# Shaping a minibinder against SarZ

The target was SarZ, a helix-turn-helix transcriptional regulator from Clostridiaceae. The site considered here was a mostly helical surface, bordered by a loop and a strand, that mixed hydrophobic and charged side chains.

Target sequence: MEKHDIGKTLFTIHRYFRLFLNYKLKNYELSSAEFLVLLVMIKKDGLSQESINKGLQFDKGFLAKVAKSLENKGYIIRKINQEDRRAYRLFLTDKAKTFIPEIFKILNEWDDTILEGMTKKEMEILNNALDKMLKRVVIKYKKAKEEL

The starting minibinder, 92 residues long: DSIEKAVERFLRKFAYNFYDMVNKVFKDDSKDDTEKAKRLIRRLAKRFIREFYKFLRKNPDFKNDPKKYEEAKKLFEKRVKKDKRQFLRFLD

Computed backbone of the complex, before any changes:
Amino acid sequence: MEKHDIGKTLFTIHRYFRLFLNYKLKNYELSSAEFLVLLVMIKKDGLSQESINKGLQFDKGFLAKVAKSLENKGYIIRKINQEDRRAYRLFLTDKAKTFIPEIFKILNEWDDTILEGMTKKEMEILNNALDKMLKRVVIKYKKAKEEL
Amino acid sequence: DSIEKAVERFLRKFAYNFYDMVNKVFKDDSKDDTEKAKRLIRRLAKRFIREFYKFLRKNPDFKNDPKKYEEAKKLFEKRVKKDKRQFLRFLD
């Protein structure tokens, strides 16, 4: 099997994903970063900014700017934890929830583009390989962060 | 009601109900109920197919036009299956 520069390929695919998002989101006045924050919040609402960022790995200050922008646009709100904690949790508004079907439509269009011509077996192999790679990166990053 | 408008309206409801269900399943931070969520998504898809059939049988734009009725039914079934697969992958 020929070796390829997997790191460069993943970076390039991600760069084009962000360009695709910017194109599709032009008429919604959302940035690709804001879209990605909303996407994380769909799976689990009520997360802290730190929890949202676990998957995104944005600079902390940049994430705060993105979250503030989404709040100003009416897509999210902040709530205090009901157990009288001083921790904020971020929640999707009704405006964001009515946008959820569009989020999945946009992601489906991307998937259709990059997976065109792949068989079900090829997709299963790809997904399994990517999952293994992701688990390895998460383990190493988590250890490195704890040593800082 | 056109075929496309009716199908799109129900697919939007399906996506919204998926979100609502996922948030209920994952409300408890101490549990990972991904497999429960996947089972519920499959049941939700079946429910939406049944609700769409009921809508078609009651709507004058569809119930009195057998060709339009069958076309709408087939299109929605195809699109629900596609969206269900996307939702299942989203949980992985």

All structures and effects on binding described here came from computational prediction, not from experiments at the bench. Each step modified the best design so far, called the template. Residues belong to the binder unless labelled as target or SarZ residues.

## The faces of helices 1 and 3

The first step, V22D+F90W, underperformed the starting design in silico. It put a charge on helix 1 and a larger ring on helix 3, but neither design could be placed reliably on SarZ, so contacts offered no explanation.

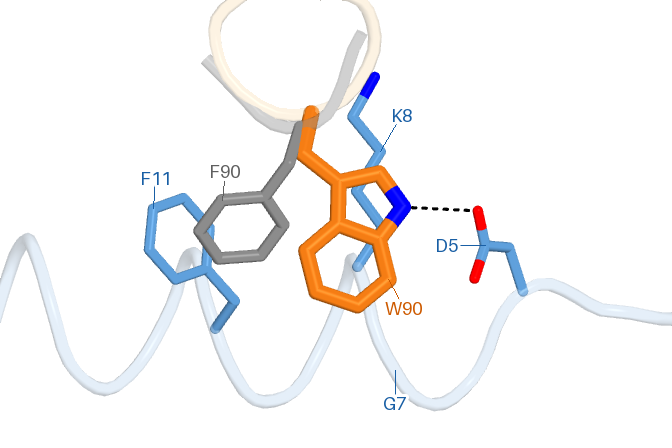
F90W near target D5, K8 and F11, with the old binder laid onto the new pose (old side chain gray, new one orange, target residues blue). Here and below, any dashes link polar atoms that lie close in one sampled model; only those that persist from model to model count as bonds in the text.

F18L+Q86R was predicted to bind more weakly than the start. With the binding mode still uncertain, the lost ring and the added charge could not be interpreted structurally.

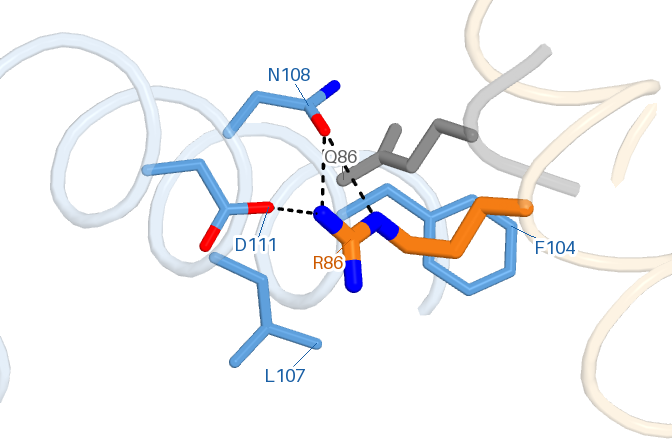
Q86R with target F104, L107, N108 and D111.

N23Q was predicted to bind more tightly and became the template. A defined pose emerged in which Q23, on helix 1, hydrogen-bonded to the backbone of target M41, I42 and D45 and rested against target K44 and D45. The extra methylene probably gave the amide the reach it needed.

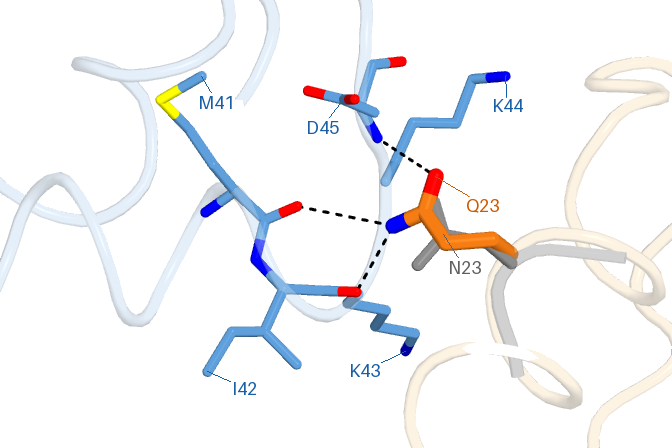
N23Q beside target residues M41 through D45.

E8M+V22I underperformed this new template in silico, and the pose became uncertain. On helix 1, E8 had grazed target K105 while V22 leaned on target K43. Either the lost charge or the added bulk could have been responsible.

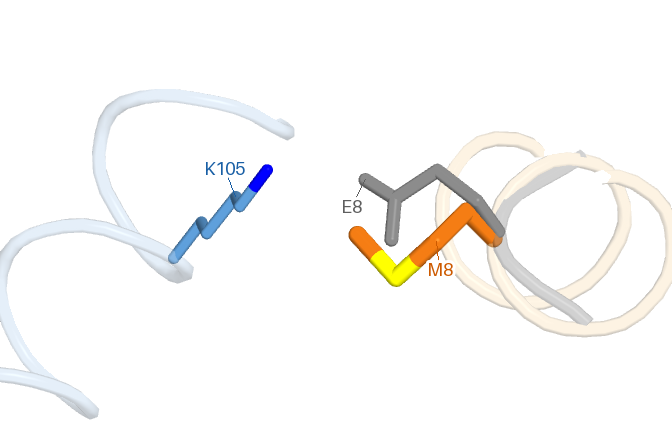
E8M near target K105, with the variant laid onto the earlier pose.

Y19F left predicted binding about the same, and the template was kept. Either ring at this helix 1 position nestled among target I42, L92, K97 and I100, suggesting that the hydroxyl added little in this pose.

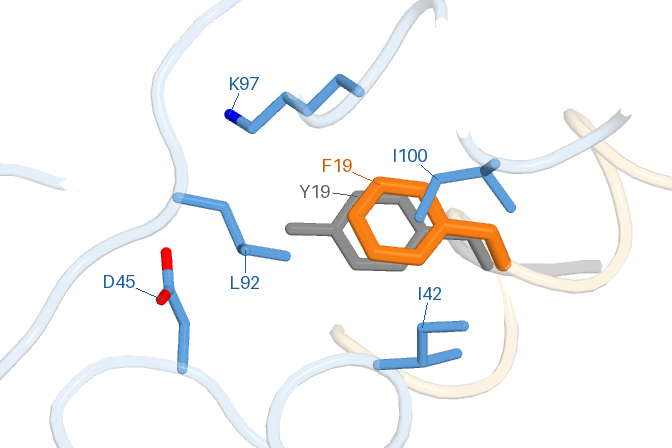
Y19F among target I42, D45, L92, K97 and I100.

## Along the target helix bearing F104

F18N+Q86Y was predicted to bind far more weakly. F18 and Q86 had both lain against target F104, from helices 1 and 3 respectively, and Q86 had hydrogen-bonded to its backbone and to target N108. The variant had no dependable pose, perhaps because asparagine removed hydrophobic cover or tyrosine could not reproduce the amide's bonds.

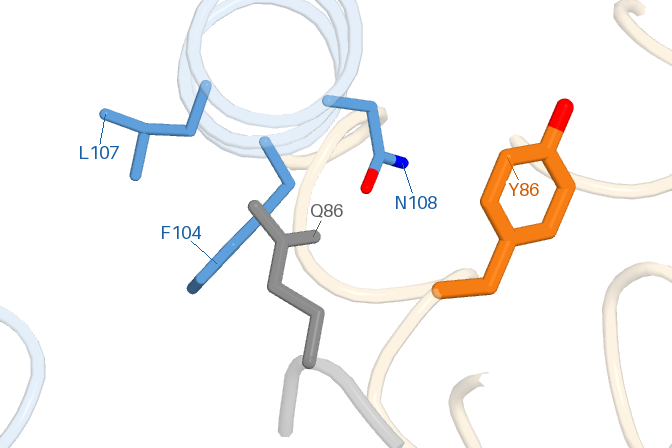
Q86Y overlaid on the earlier pose, with target F104, L107 and N108.

A15I+V22E underperformed by a wide margin in silico and could not be placed reliably. A15 had sat against target P101, where a branched side chain may not fit. Glutamate might have been expected to suit target K43, the neighbour of V22, but the pair showed no such benefit.

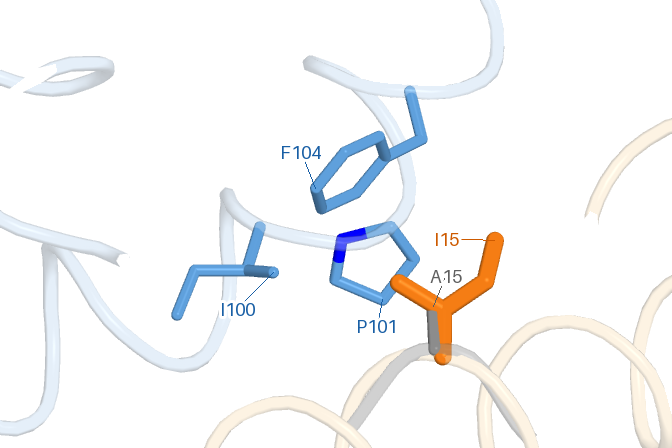
A15I overlaid on the earlier pose, with target I100, P101 and F104.

The single replacement K82H was predicted to bind more weakly, with an unsettled pose. K82, on helix 3, had touched target N108 and formed a salt bridge with target D112. Histidine, shorter and mostly neutral, was probably unable to keep that bridge.

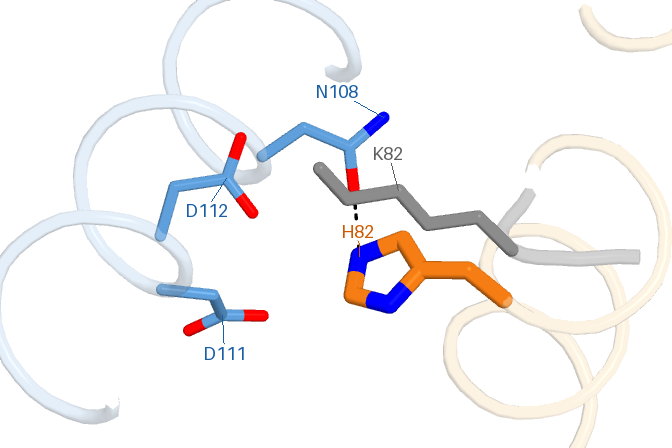
K82H with target N108, D111 and D112.

F26V+Q86M outperformed the template in silico, and both replacements were carried forward. M86 gave up the glutamine's hydrogen bonds and lay along target F104, L107 and N108. In the binder's loop, F26 had contacted target K43 and made a backbone hydrogen bond to target K44. V26 only brushed that K44, which also lost its salt bridge to binder D29. Better hydrophobic packing by methionine may have outweighed these losses, though neither replacement was tested alone.

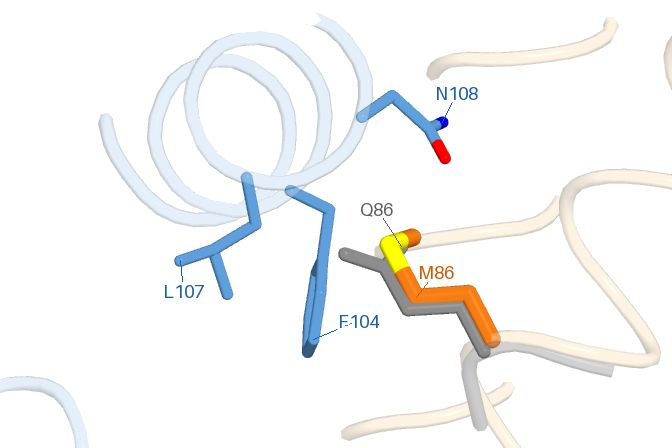
Q86M with target F104, L107 and N108.

With F87V, on helix 3, the design was predicted to bind more weakly. Valine still reached target F104, presumably covering less of it. Helix 1 also readjusted: Y19 gained a hydrogen bond to target D45, but Q23 lost its bond to target I42, and R12 and V22 lost packing contacts.

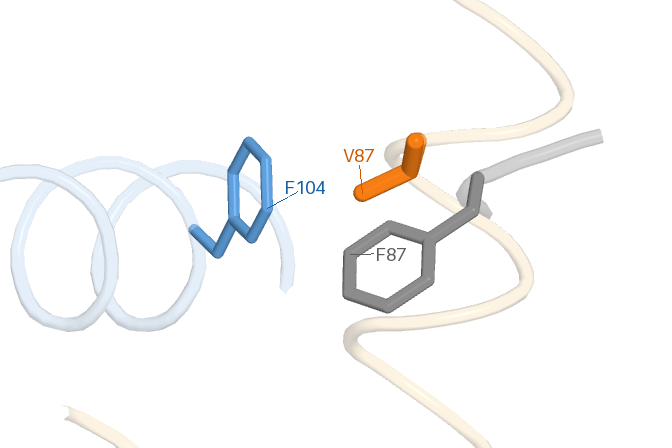
F87V beside target F104.

## The hydrophobic centre and its polar rim

Y19F+F90W underperformed in silico and left the pose in doubt. Y19 had occupied its niche beside target I42, while F90, on helix 3, had spanned target L39, I42, K43 and F104. Since Y19F alone had been neutral on an earlier template, the bulkier tryptophan was the likelier difficulty in this setting.

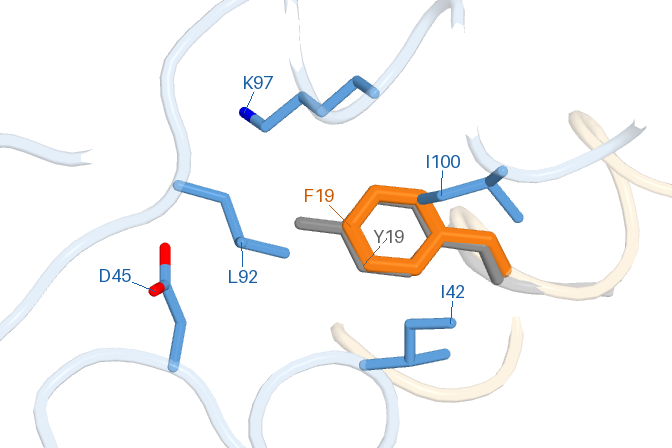
Y19F with target I42, D45, L92, K97 and I100.

E8D+R89K was predicted to bind far more weakly, and no reliable pose remained. E8 had only skimmed target K105, whereas R89, on helix 3, had formed a salt bridge with target D111. Both replacements preserved charge, so reach or geometry probably mattered, perhaps that of arginine's broad guanidinium group.

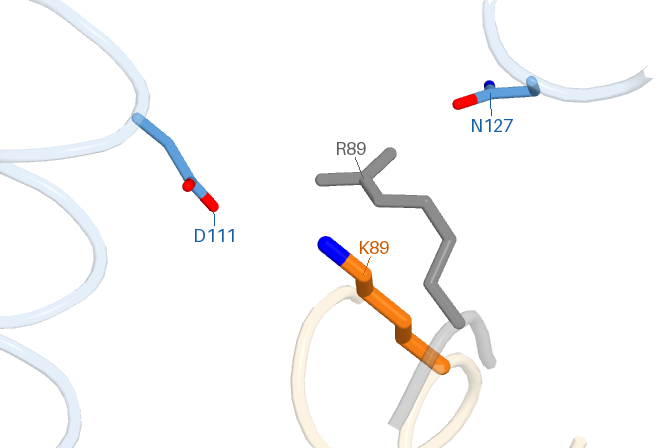
R89K with target D111 and N127.

F48Q+M86L roughly matched the template in silico and was not adopted. Position 48, on helix 2, made no lasting contact with SarZ in either form. L86 kept target F104 and L107 but lost target N108. New salt bridges, from E8 to target K105 and from R12 to target E102, may have compensated.

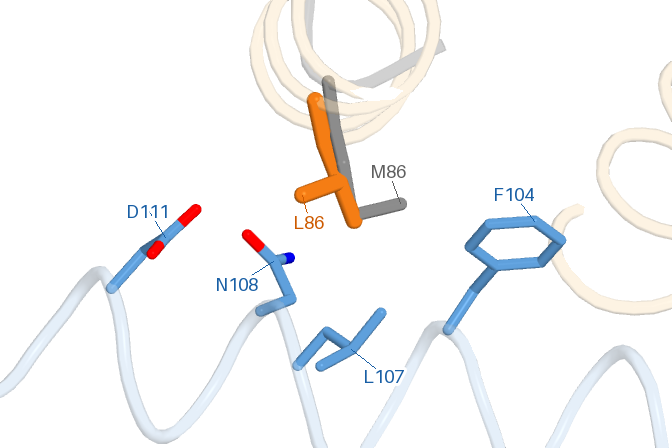
M86L with target F104, L107, N108 and D111.

Y16I+F90W was predicted to bind far more tightly and became the template. The binder shifted on the target. Where Y16, on helix 1, had met only target K97, I16 fitted against target D94, K97 and T98. W90 retained target I42, K43 and F104 but not L39, and Y19 gained hydrogen bonds to target D45 and the backbone of target M41. Tryptophan had appeared in two poorer designs, so the smaller residue at 16 may have allowed a pose that accommodated it, although their contributions were not separated.

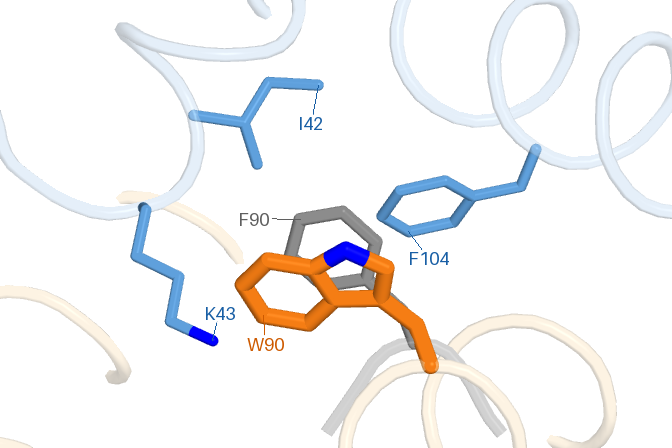
F90W with target I42, K43 and F104, the old binder laid onto the new pose.

## Around binder position 19 and behind the interface

Y19F+F55Q underperformed heavily in silico. F19 kept the ring's packing but lost both hydrogen bonds, and position 55, on helix 2, had no stable target contact before or after. The interface alone did not settle the cause, since a polar residue at 55 might have disturbed the binder's own fold.

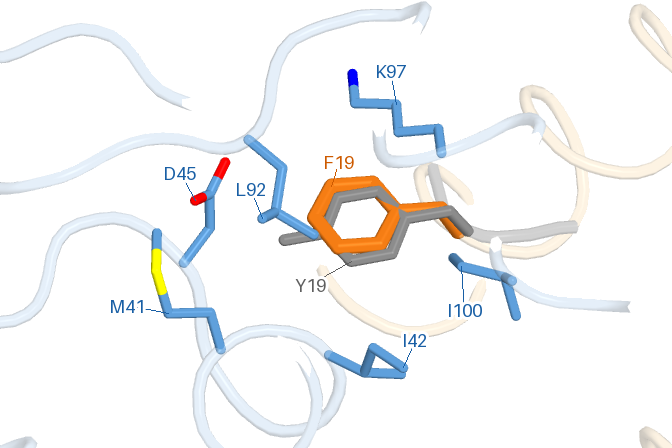
Y19F with target M41, I42, D45, L92, K97 and I100.

Y19F+M86L outperformed the template in silico and replaced it. F19 lost the same hydrogen bonds while staying against target I42, D45, L92, K97 and I100. L86 kept the methionine's contacts with target P101 and F104 but let go of target K105. The hydroxyl thus appeared dispensable, pointing to F55Q as the likelier liability in the previous step. The contacts did not explain the gain itself.

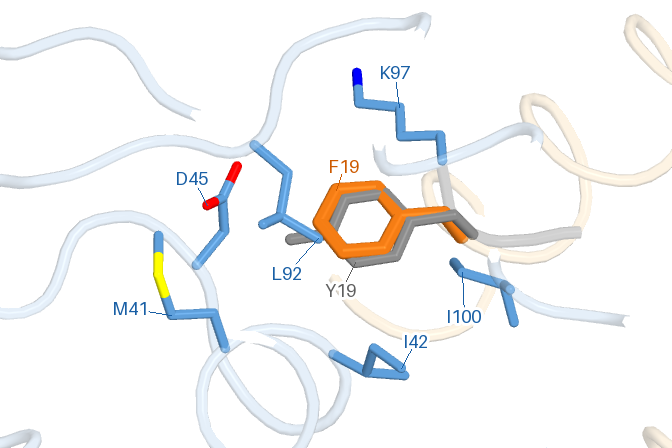
Y19F surrounded by target M41, I42, D45, L92, K97 and I100.

F48Q+V80Q made no appreciable difference to predicted binding, so the template stood. Neither position, on helices 2 and 3 respectively, engaged SarZ consistently before or after, and a new contact between L86 and target K105 brought no evident benefit.

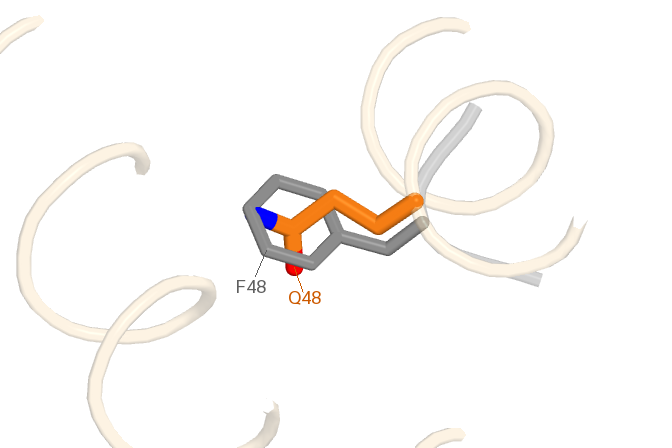
F48Q, with no target residue close enough to be drawn.

## The interface as a whole

The best design came from the Y19F+M86L step. Relative to the start it carried Y16I+Y19F+N23Q+F26V+Q86L+F90W, and it was predicted to bind far more tightly, through a confidently modelled interface.

Final sequence: DSIEKAVERFLRKFAINFFDMVQKVVKDDSKDDTEKAKRLIRRLAKRFIREFYKFLRKNPDFKNDPKKYEEAKKLFEKRVKKDKRLFLRWLD

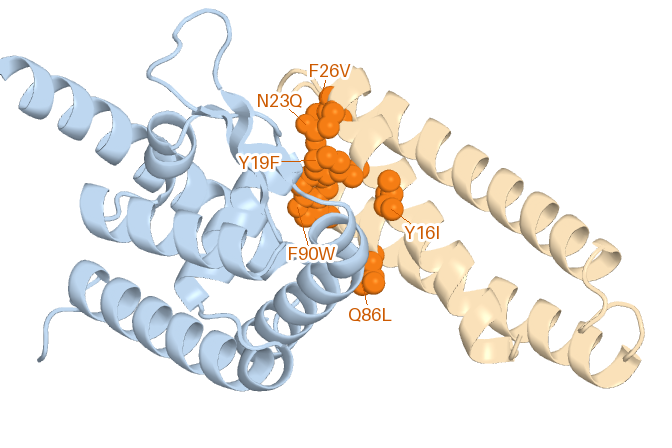
The final complex, with the target pale blue, the binder pale orange and side chains that differ from the start as orange spheres.

The predictions favored a hydrophobic face built from helices 1 and 3. F18, L86, F87 and W90 gathered around target F104, while an aromatic ring at 19, with no need for a hydroxyl, lay among target I42, L92, K97 and I100. A small alanine at 15 met target P101. Isoleucine at 16, against target D94, K97 and T98, was favored together with tryptophan at 90.

Around that face, they favored glutamine at 23 to reach the backbone of target I42 and D45, the only improvement traced to a single replacement. Complementary charges completed the final model, with D20 paired to target K97, D29 to target K43 and R89 to target D112.

The predictions argued against valine at 87 and, in the earlier pose, histidine at 82. Less certainly, because these replacements came in pairs, they argued against removing the ring at 18 or 55, enlarging 15, making 22 acidic, swapping R89 for lysine, or introducing W90 without I16.